Client: The target is sodium/calcium exchanger regulatory protein 1-like, from Neoheterodontei, possibly just one domain of it: MTSVLGKWKIESSENFEEYMKAIGVPEDKRANALKYLSAGSDMTQEFKADGDNWTMTTVSAAGEKTLSFTIGKEEDSATLDGRPIKVLFTIDGDCLVEKQTADGFECSHVRKGDGNTLTMTLNGGGQTCARKFSKV

The starting design is an 85-residue minibinder: GAEAEKALKELLAMALEMKADPKVAREKLESFLEALIEFRNSVSGEARRAVSKLLFKMVFGDGTSPESLDEAIRLIRKLLREERQ

Folding the sequences together gives this model.
């Protein structure tokens, strides 16, 4: 059982705007992500699993989305801002690793929980973003 | 109720104006989304979930595209029909 399961509330985001710029997110969509998905908002993410079949539900003041995925299976998906990608979720020790790829595009999201804190590290475009959540 | 129906009619009118003219869509998107958030906060159950999913797509994706506006109009009309039953 991975340390990522459960419901988590956003507490901090370091370097989120520079990361989004580096991976090509347009200005208006960066502004919305900063407003609704960053520290100071009531944004939550909840992970549930049934074997290798997972869901991630993001809830914000600007709406909600549930993403279904299977560990180890490369699937069609989209970035937050709607660009088409392939996504692959894997488990590496205590971490849930999400790799997003397309022609000329690559980023990774690594999530690790310690019971009370979920740490999400985003790497792409030569930038690293760190986001921390507290257990709900 | 009567308050939900009024809000949905106002949202529908805005969405139809935005669908008819891309310039209006760009000018009114923020106001439309604020009104949609307020409506979402006033409802529960299936209606709240459906509006929340639409909001996510429009706020973080392209809320002015014909596809997004068509999806919004379809949902608002569905909710209006349900409110009038």
């Amino acid at each position: 059982m991975t340390s990522v399961l459960g419901k988590w509330k956003i507490e901090s985001s370091e370097n989120f705007e520079e990361y989004m710029k580096a991976i090509g997110v347009p200005e208006d969509k960066r502004a919305n992500a900063l407003k609704y998905l960053s520290a100071g908002s009531d944004m939550t993410q909840e992970f549930k699993a049934d074997g290798d079949n997972w869901t991630m539900t993001t809830v914000s003041a600007a709406g909600e989305k549930t993403l279904s995925f299977t560990i180890g299976k490369e699937e069609d998906s989209a970035t937050l801002d709607g660009r088409p990608i392939k996504v692959l979720f894997t488990i590496d020790g205590d971490c849930l690793v999400e790799k997003q790829t397309a022609d000329g595009f690559e980023c990774s999201h690594v999530r690790k929980g310690d019971g009370n804190t979920l740490t999400m590290t985003l790497n792409g475009g030569g930038q690293t973003c760190a986001r921390k959540f507290s257990k709900v | 109720g009567a308050e939900a129906e009024k809000a949905l009619k106002e949202l529908l009118a805005m969405a139809l104006e935005m669908k008819a003219d891309p310039k209006v869509a760009r000018e009114k998107l923020e106001s439309f989304l604020e009104a949609l958030i307020e409506f979402r906060n006033s409802v529960s159950g299936e209606a709240r979930r459906a509006v929340s999913k639409l909001l996510f797509k429009m706020v973080f994706g392209d809320g002015t595209s014909p596809e997004s506006l068509d999806e919004a109009i379809r949902l608002i009309r569905k909710l209006l029909r349900e409110e009038r039953q």

How does it sit?

Consultant: Every structure and outcome here is computed, not measured. The binder works mainly through helix 3. Its Phe56 lies against target Thr58, Gly63, Glu64, Lys65 and Leu80. Its Val59 and Phe60 meet the target's helical face around Asn32 and Tyr36. Binder Ser52 pairs backbones with target Glu64, and Arg40, on helix 2, hydrogen-bonds to the backbone of target Ala61.

Client: For the first round, how would you describe the impact of Ile37Leu/Phe56Asp on binding?

Consultant: Strongly negative, most likely, with no reliable complex predicted. Binder Ile37, on helix 2, only grazes the target, whereas Phe56 is closely surrounded. Putting a charge in place of that ring looks costly, though the two changes aren't separated.

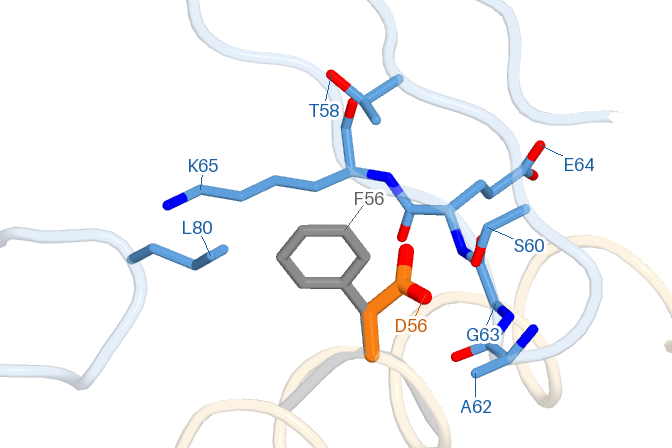
Phe56Asp overlaid on the earlier pose near target Thr58, Glu64 and Leu80, with the old side chain gray, the new one orange and target residues blue. Dashes in these pictures mark polar contacts in a single prediction; the description keeps to bonds found in a majority of the models.

Client: Does Phe60Tyr improve or worsen binding?

Consultant: It worsens predicted binding greatly, leaving no dependable pose. Binder Phe60 nestles among target Asn32, Ala33, Tyr36, Leu37, Ala62 and Leu80. Tyrosine adds only a hydroxyl, so I infer that this largely greasy patch suits a polar ring tip poorly.

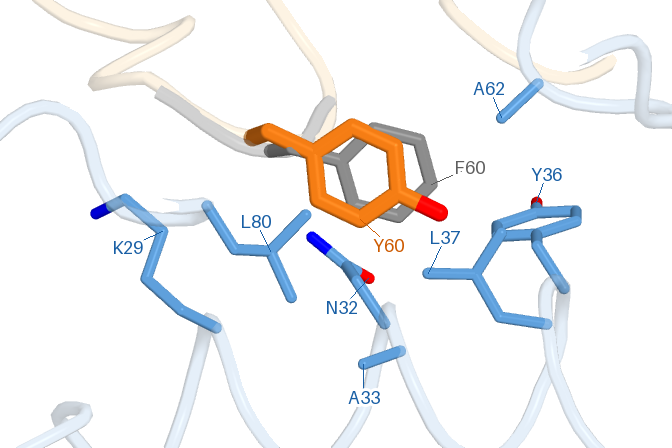
Phe60Tyr among target Ala33, Tyr36, Leu37 and Leu80.

Client: How would you categorise Ser52Tyr/Gly61Ala?

Consultant: Sharply affinity-reducing in the prediction, with no convincing placement. Binder Ser52 sits tight against target Glu64, where a ring may not fit. Binder Gly61, in the loop after helix 3, brushes target Lys29 and may need glycine's flexibility. Either could be responsible.

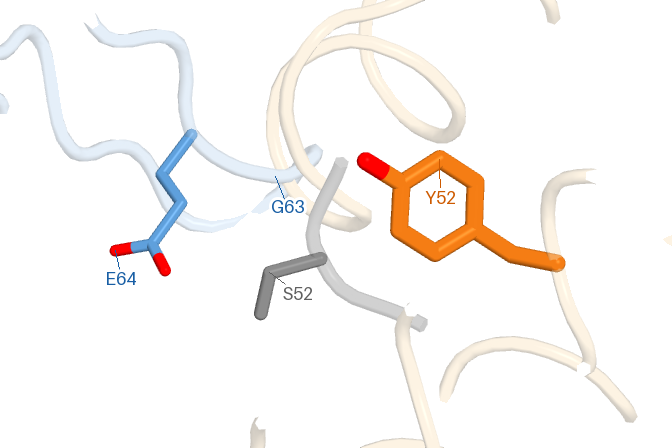
Ser52Tyr overlaid on the earlier pose beside target Gly63 and Glu64.

Client: Does Arg49Lys/Leu55Phe retain less affinity than the running best?

Consultant: Yes, far less is predicted, and the pose becomes uncertain. On helix 3, Arg49 skims target Glu64, and Leu55 skims target Ala62 and Gly63. A phenyl ring might crowd that loop, but such light contacts don't settle the cause.

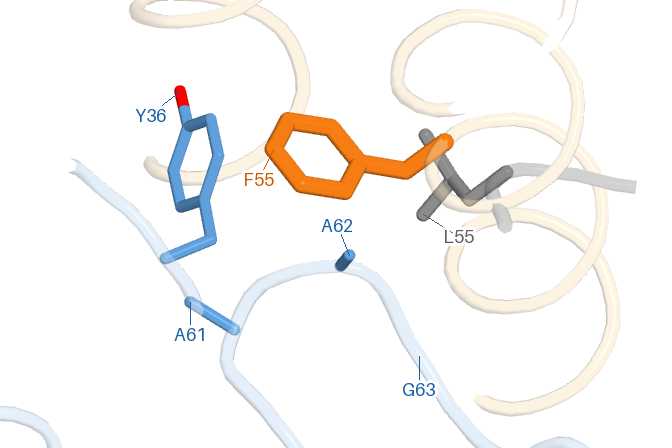
Leu55Phe near target Ala62 and Gly63.

Client: Would Ile37Met/Ala50Ser help or hurt?

Consultant: Help, by the prediction, and both changes carry forward. Where binder Ile37 only grazes target Tyr36, Ala61 and Ala62, Met37 settles against Tyr36 and Ala62, plausibly because it is longer and more flexible. Position 50, on helix 3, makes no lasting contact either way, though its contribution can't be excluded.

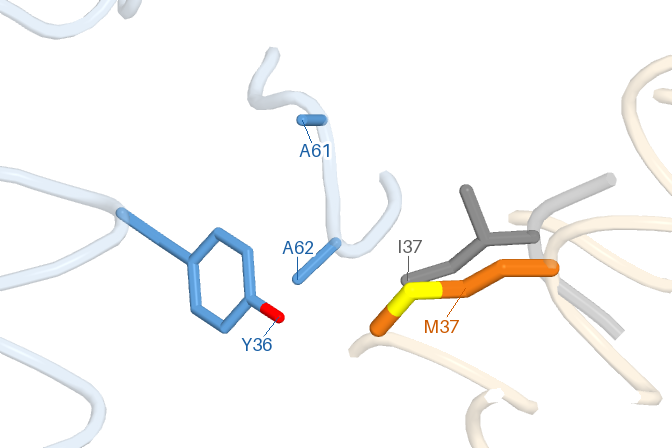
Ile37Met beside target Tyr36, Ala61 and Ala62.

Client: Does Lys53Ile/Leu55His disrupt association?

Consultant: Yes, severely in the model, which finds no trustworthy arrangement. Binder Lys53 lightly touches target Glu64, so isoleucine may remove a useful charge attraction. Histidine at binder position 55 brings a polar ring toward target Ala62 and Gly63. Neither explanation is tested alone.

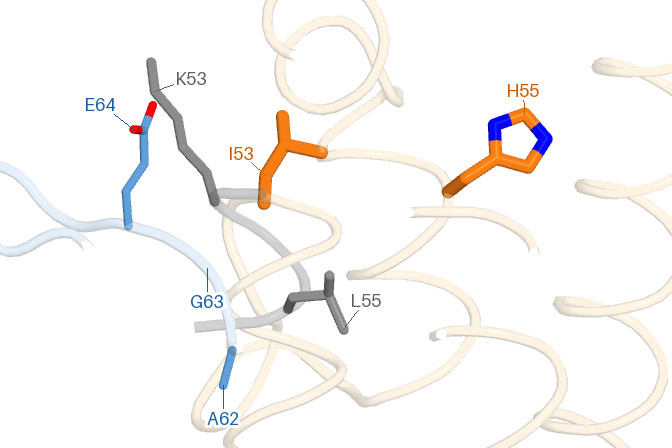
Lys53Ile/Leu55His overlaid on the earlier pose near target Ala62, Gly63 and Glu64.

Client: What impact would Met37Phe have?

Consultant: Very negative, most likely; the binder has no clear predicted position. Its Met37 rests on target Tyr36 and Ala62. Phenylalanine is also hydrophobic, so the trouble is probably shape: a rigid ring can't bend into the space as methionine can.

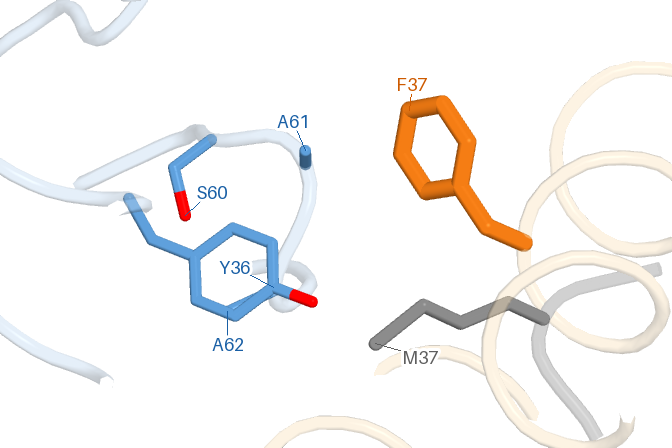
Met37Phe near target Tyr36 and Ala62.

Client: Can you tell me whether Phe56Leu/Phe60Lys improves or worsens binding?

Consultant: It worsens predicted binding drastically, and no credible complex emerges. Both binder rings go at once. Leucine offers less surface to target Thr58 and Lys65, while lysine brings a charge toward target Leu37 and Leu80. I can't divide the loss between them.

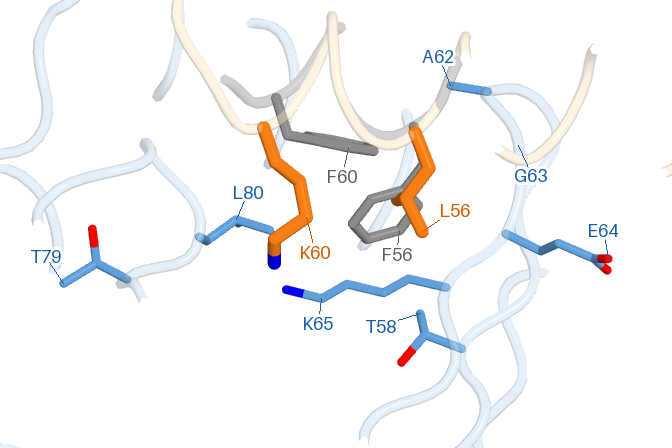
Phe56Leu/Phe60Lys overlaid on the earlier pose near target Thr58, Lys65 and Leu80.

Client: Is Phe56Trp affinity-enhancing, reducing or neutral?

Consultant: Affinity-enhancing, as computed, so it joins the running best. Binder Trp56 keeps the contacts with target Thr58, Gly63, Glu64 and Lys65 and the backbone bond to Ala62, and reaches target Leu37 in place of Leu80. A few neighbouring contacts slip, including binder Met37 with target Ala62, but the broader ring seems to fill this site better.

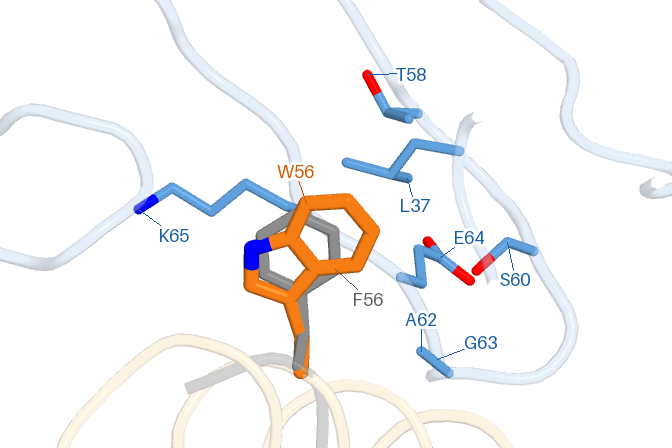
Phe56Trp among target Leu37, Thr58, Glu64 and Lys65.

Client: Does Phe60Trp retain less affinity than the running best?

Consultant: No, about the same is expected, and the running best stays. Binder Trp60 gains target Lys29 and gives up Ala62, keeping Asn32, Ala33, Leu37 and Leu80. Binder Trp56 shifts from target Leu37 back to Leu80. It looks like an even trade, and suggests that tyrosine's problem isn't size alone.

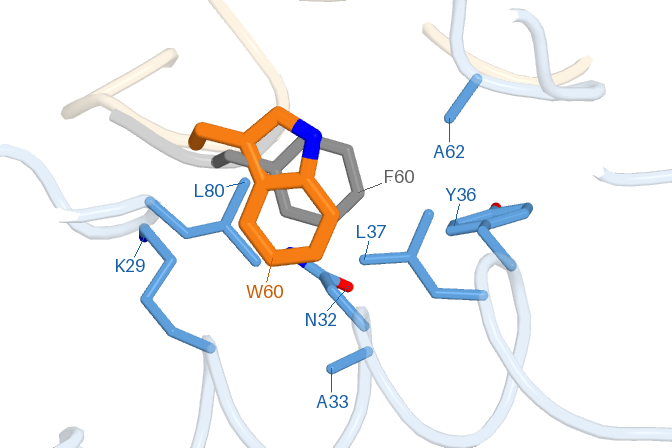
Phe60Trp among target Lys29, Asn32, Leu37 and Leu80.

Client: Would Arg40Met/Phe60Trp help or hurt?

Consultant: It is predicted to help, and becomes the running best. Binder Trp60 makes the same contacts as last round. Met40 gives up arginine's bond to target Ala61 and only brushes Ala61 and Gly63. Binder Ser52 gains hydrogen bonds to target Glu64, although Trp56 loses its backbone bond to target Ala62. Since Phe60Trp alone looks neutral, Met40 makes the difference in this background, perhaps by letting helix 3 settle differently.

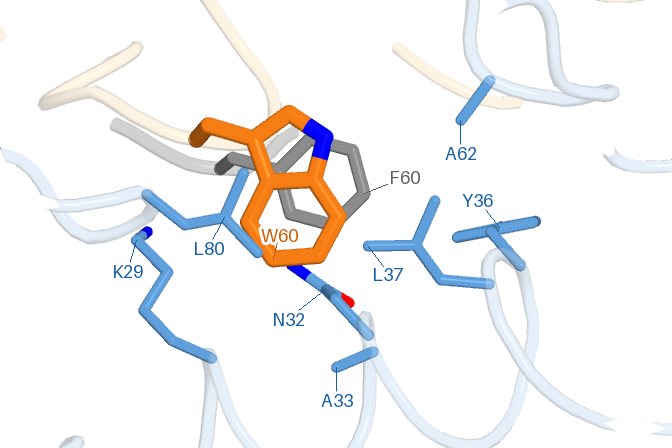
Phe60Trp, in the double variant, among target Lys29, Asn32, Leu37 and Leu80.

Client: Does Val59Gly disrupt association?

Consultant: Yes, heavily; no reliable pose is predicted. Binder Val59 leans on target Asn32 and Ala62, while its backbone bonds to Lys29 and Asn32. Glycine removes the side chain and may loosen the end of helix 3 that presents those bonds.

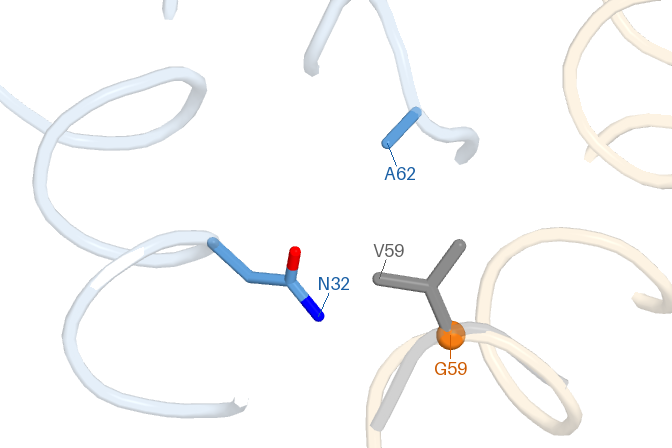
Val59Gly overlaid on the earlier pose beside target Asn32 and Ala62.

Client: How would you describe the impact of Met40Arg/Arg49Lys?

Consultant: Negative, most likely. Binder Arg40 bonds to the backbones of target Ser60 and Ala61, and position 49 has no steady contact before or after. But binder Ser52 loses its added bonds to target Glu64, and Trp56 loses target Leu37. The new bonds apparently don't repay those losses.

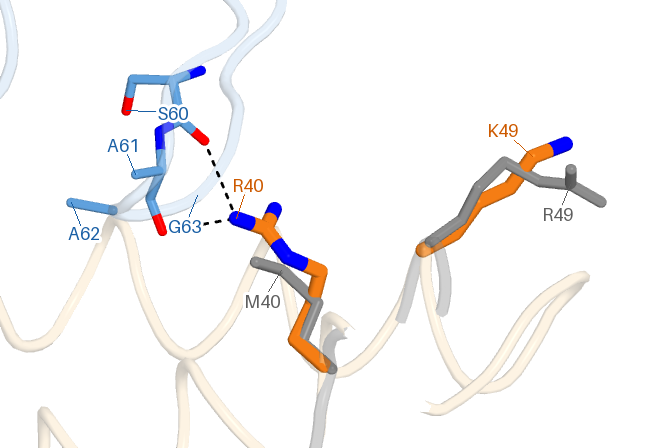
Met40Arg/Arg49Lys with target Ser60, Ala61, Ala62 and Gly63.

Client: Does Lys6Arg/Met40Arg improve or worsen binding?

Consultant: It worsens predicted binding. Binder position 6, on helix 1, stays clear of the target. Arg40 again bonds to target Ala61, and the same Ser52 and Trp56 contacts disappear. Arg40 is common to both rounds, so it is the likely cause: one hydrogen bond can cost better contacts elsewhere.

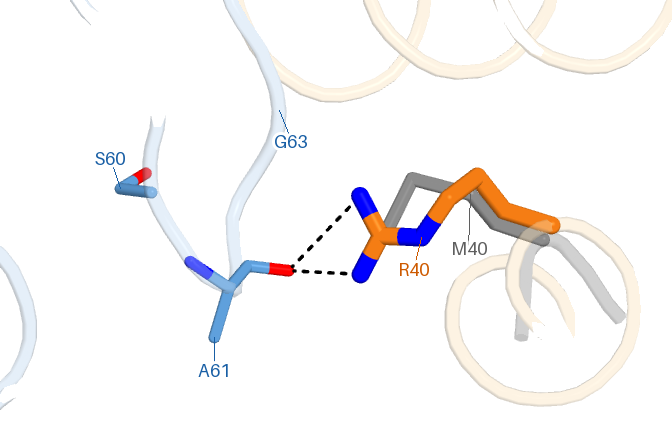
Met40Arg near target Ser60, Ala61 and Gly63.

Client: How would you categorise Met37Trp/Lys53Arg?

Consultant: Strongly affinity-reducing by the prediction, with no settled complex. Binder position 53 keeps its charge near target Glu64, while tryptophan replaces the methionine lying on target Tyr36 and Ala62. Crowding there would fit the Met37Phe result, though Arg53 may contribute.

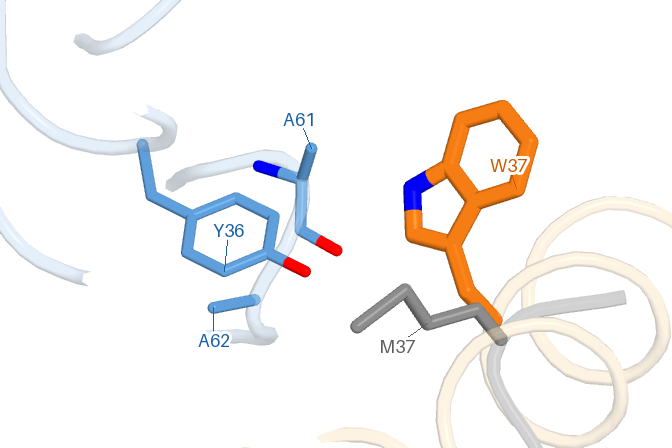
Met37Trp near target Tyr36, Ala61 and Ala62.

Client: Does Ser52Ala/Trp60Met retain less affinity than the running best?

Consultant: Yes, much less is expected, and the placement is unreliable. Alanine removes the binder's hydroxyl beside target Glu64, and methionine replaces the broad ring spanning target Lys29, Asn32, Ala33, Leu37 and Leu80. Either loss might suffice.

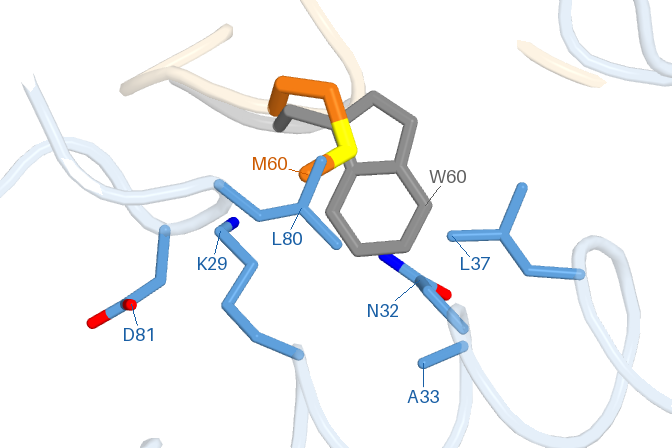
Trp60Met overlaid on the earlier pose among target Lys29, Asn32, Leu37 and Leu80.

Client: Which design comes out best overall?

Consultant: The one carrying Ile37Met/Arg40Met/Ala50Ser/Phe56Trp/Phe60Trp, predicted to bind far better than the start, with a confidently modelled interface: GAEAEKALKELLAMALEMKADPKVAREKLESFLEALMEFMNSVSGEARRSVSKLLWKMVWGDGTSPESLDEAIRLIRKLLREERQ

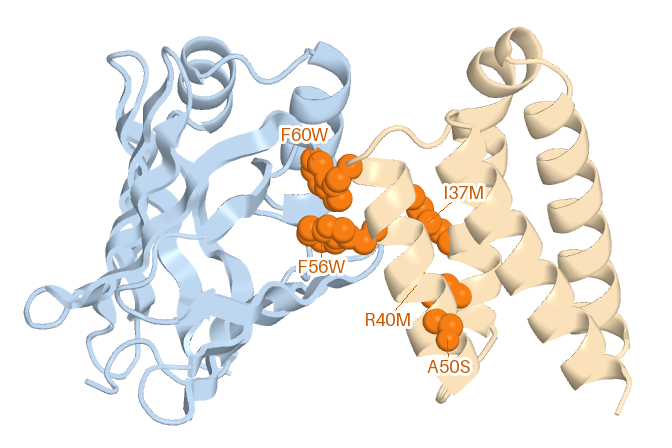
The final complex, with the target pale blue, the binder pale orange and the changed side chains as orange spheres.

Client: So what does this target want from a binder?

Consultant: The predictions favor two large aromatics on helix 3: tryptophan at 56, against target Thr58 and Gly63 to Lys65, and tryptophan or phenylalanine at 60, against target Ala33, Leu37 and Leu80. Around them, they favor Ser52 bonding to target Glu64, Val59 against target Asn32, and Leu55 and Gly61 left as they are, though of these only Val59 is changed alone. On helix 2, they favor flexible methionine at 37, against target Tyr36, and methionine over arginine at 40.

They argue against tyrosine at 60, phenylalanine at 37 and glycine at 59. On the weaker evidence of paired changes, they also disfavor rings at 52 or 55, tryptophan at 37, and charged or non-aromatic side chains at 56 and 60.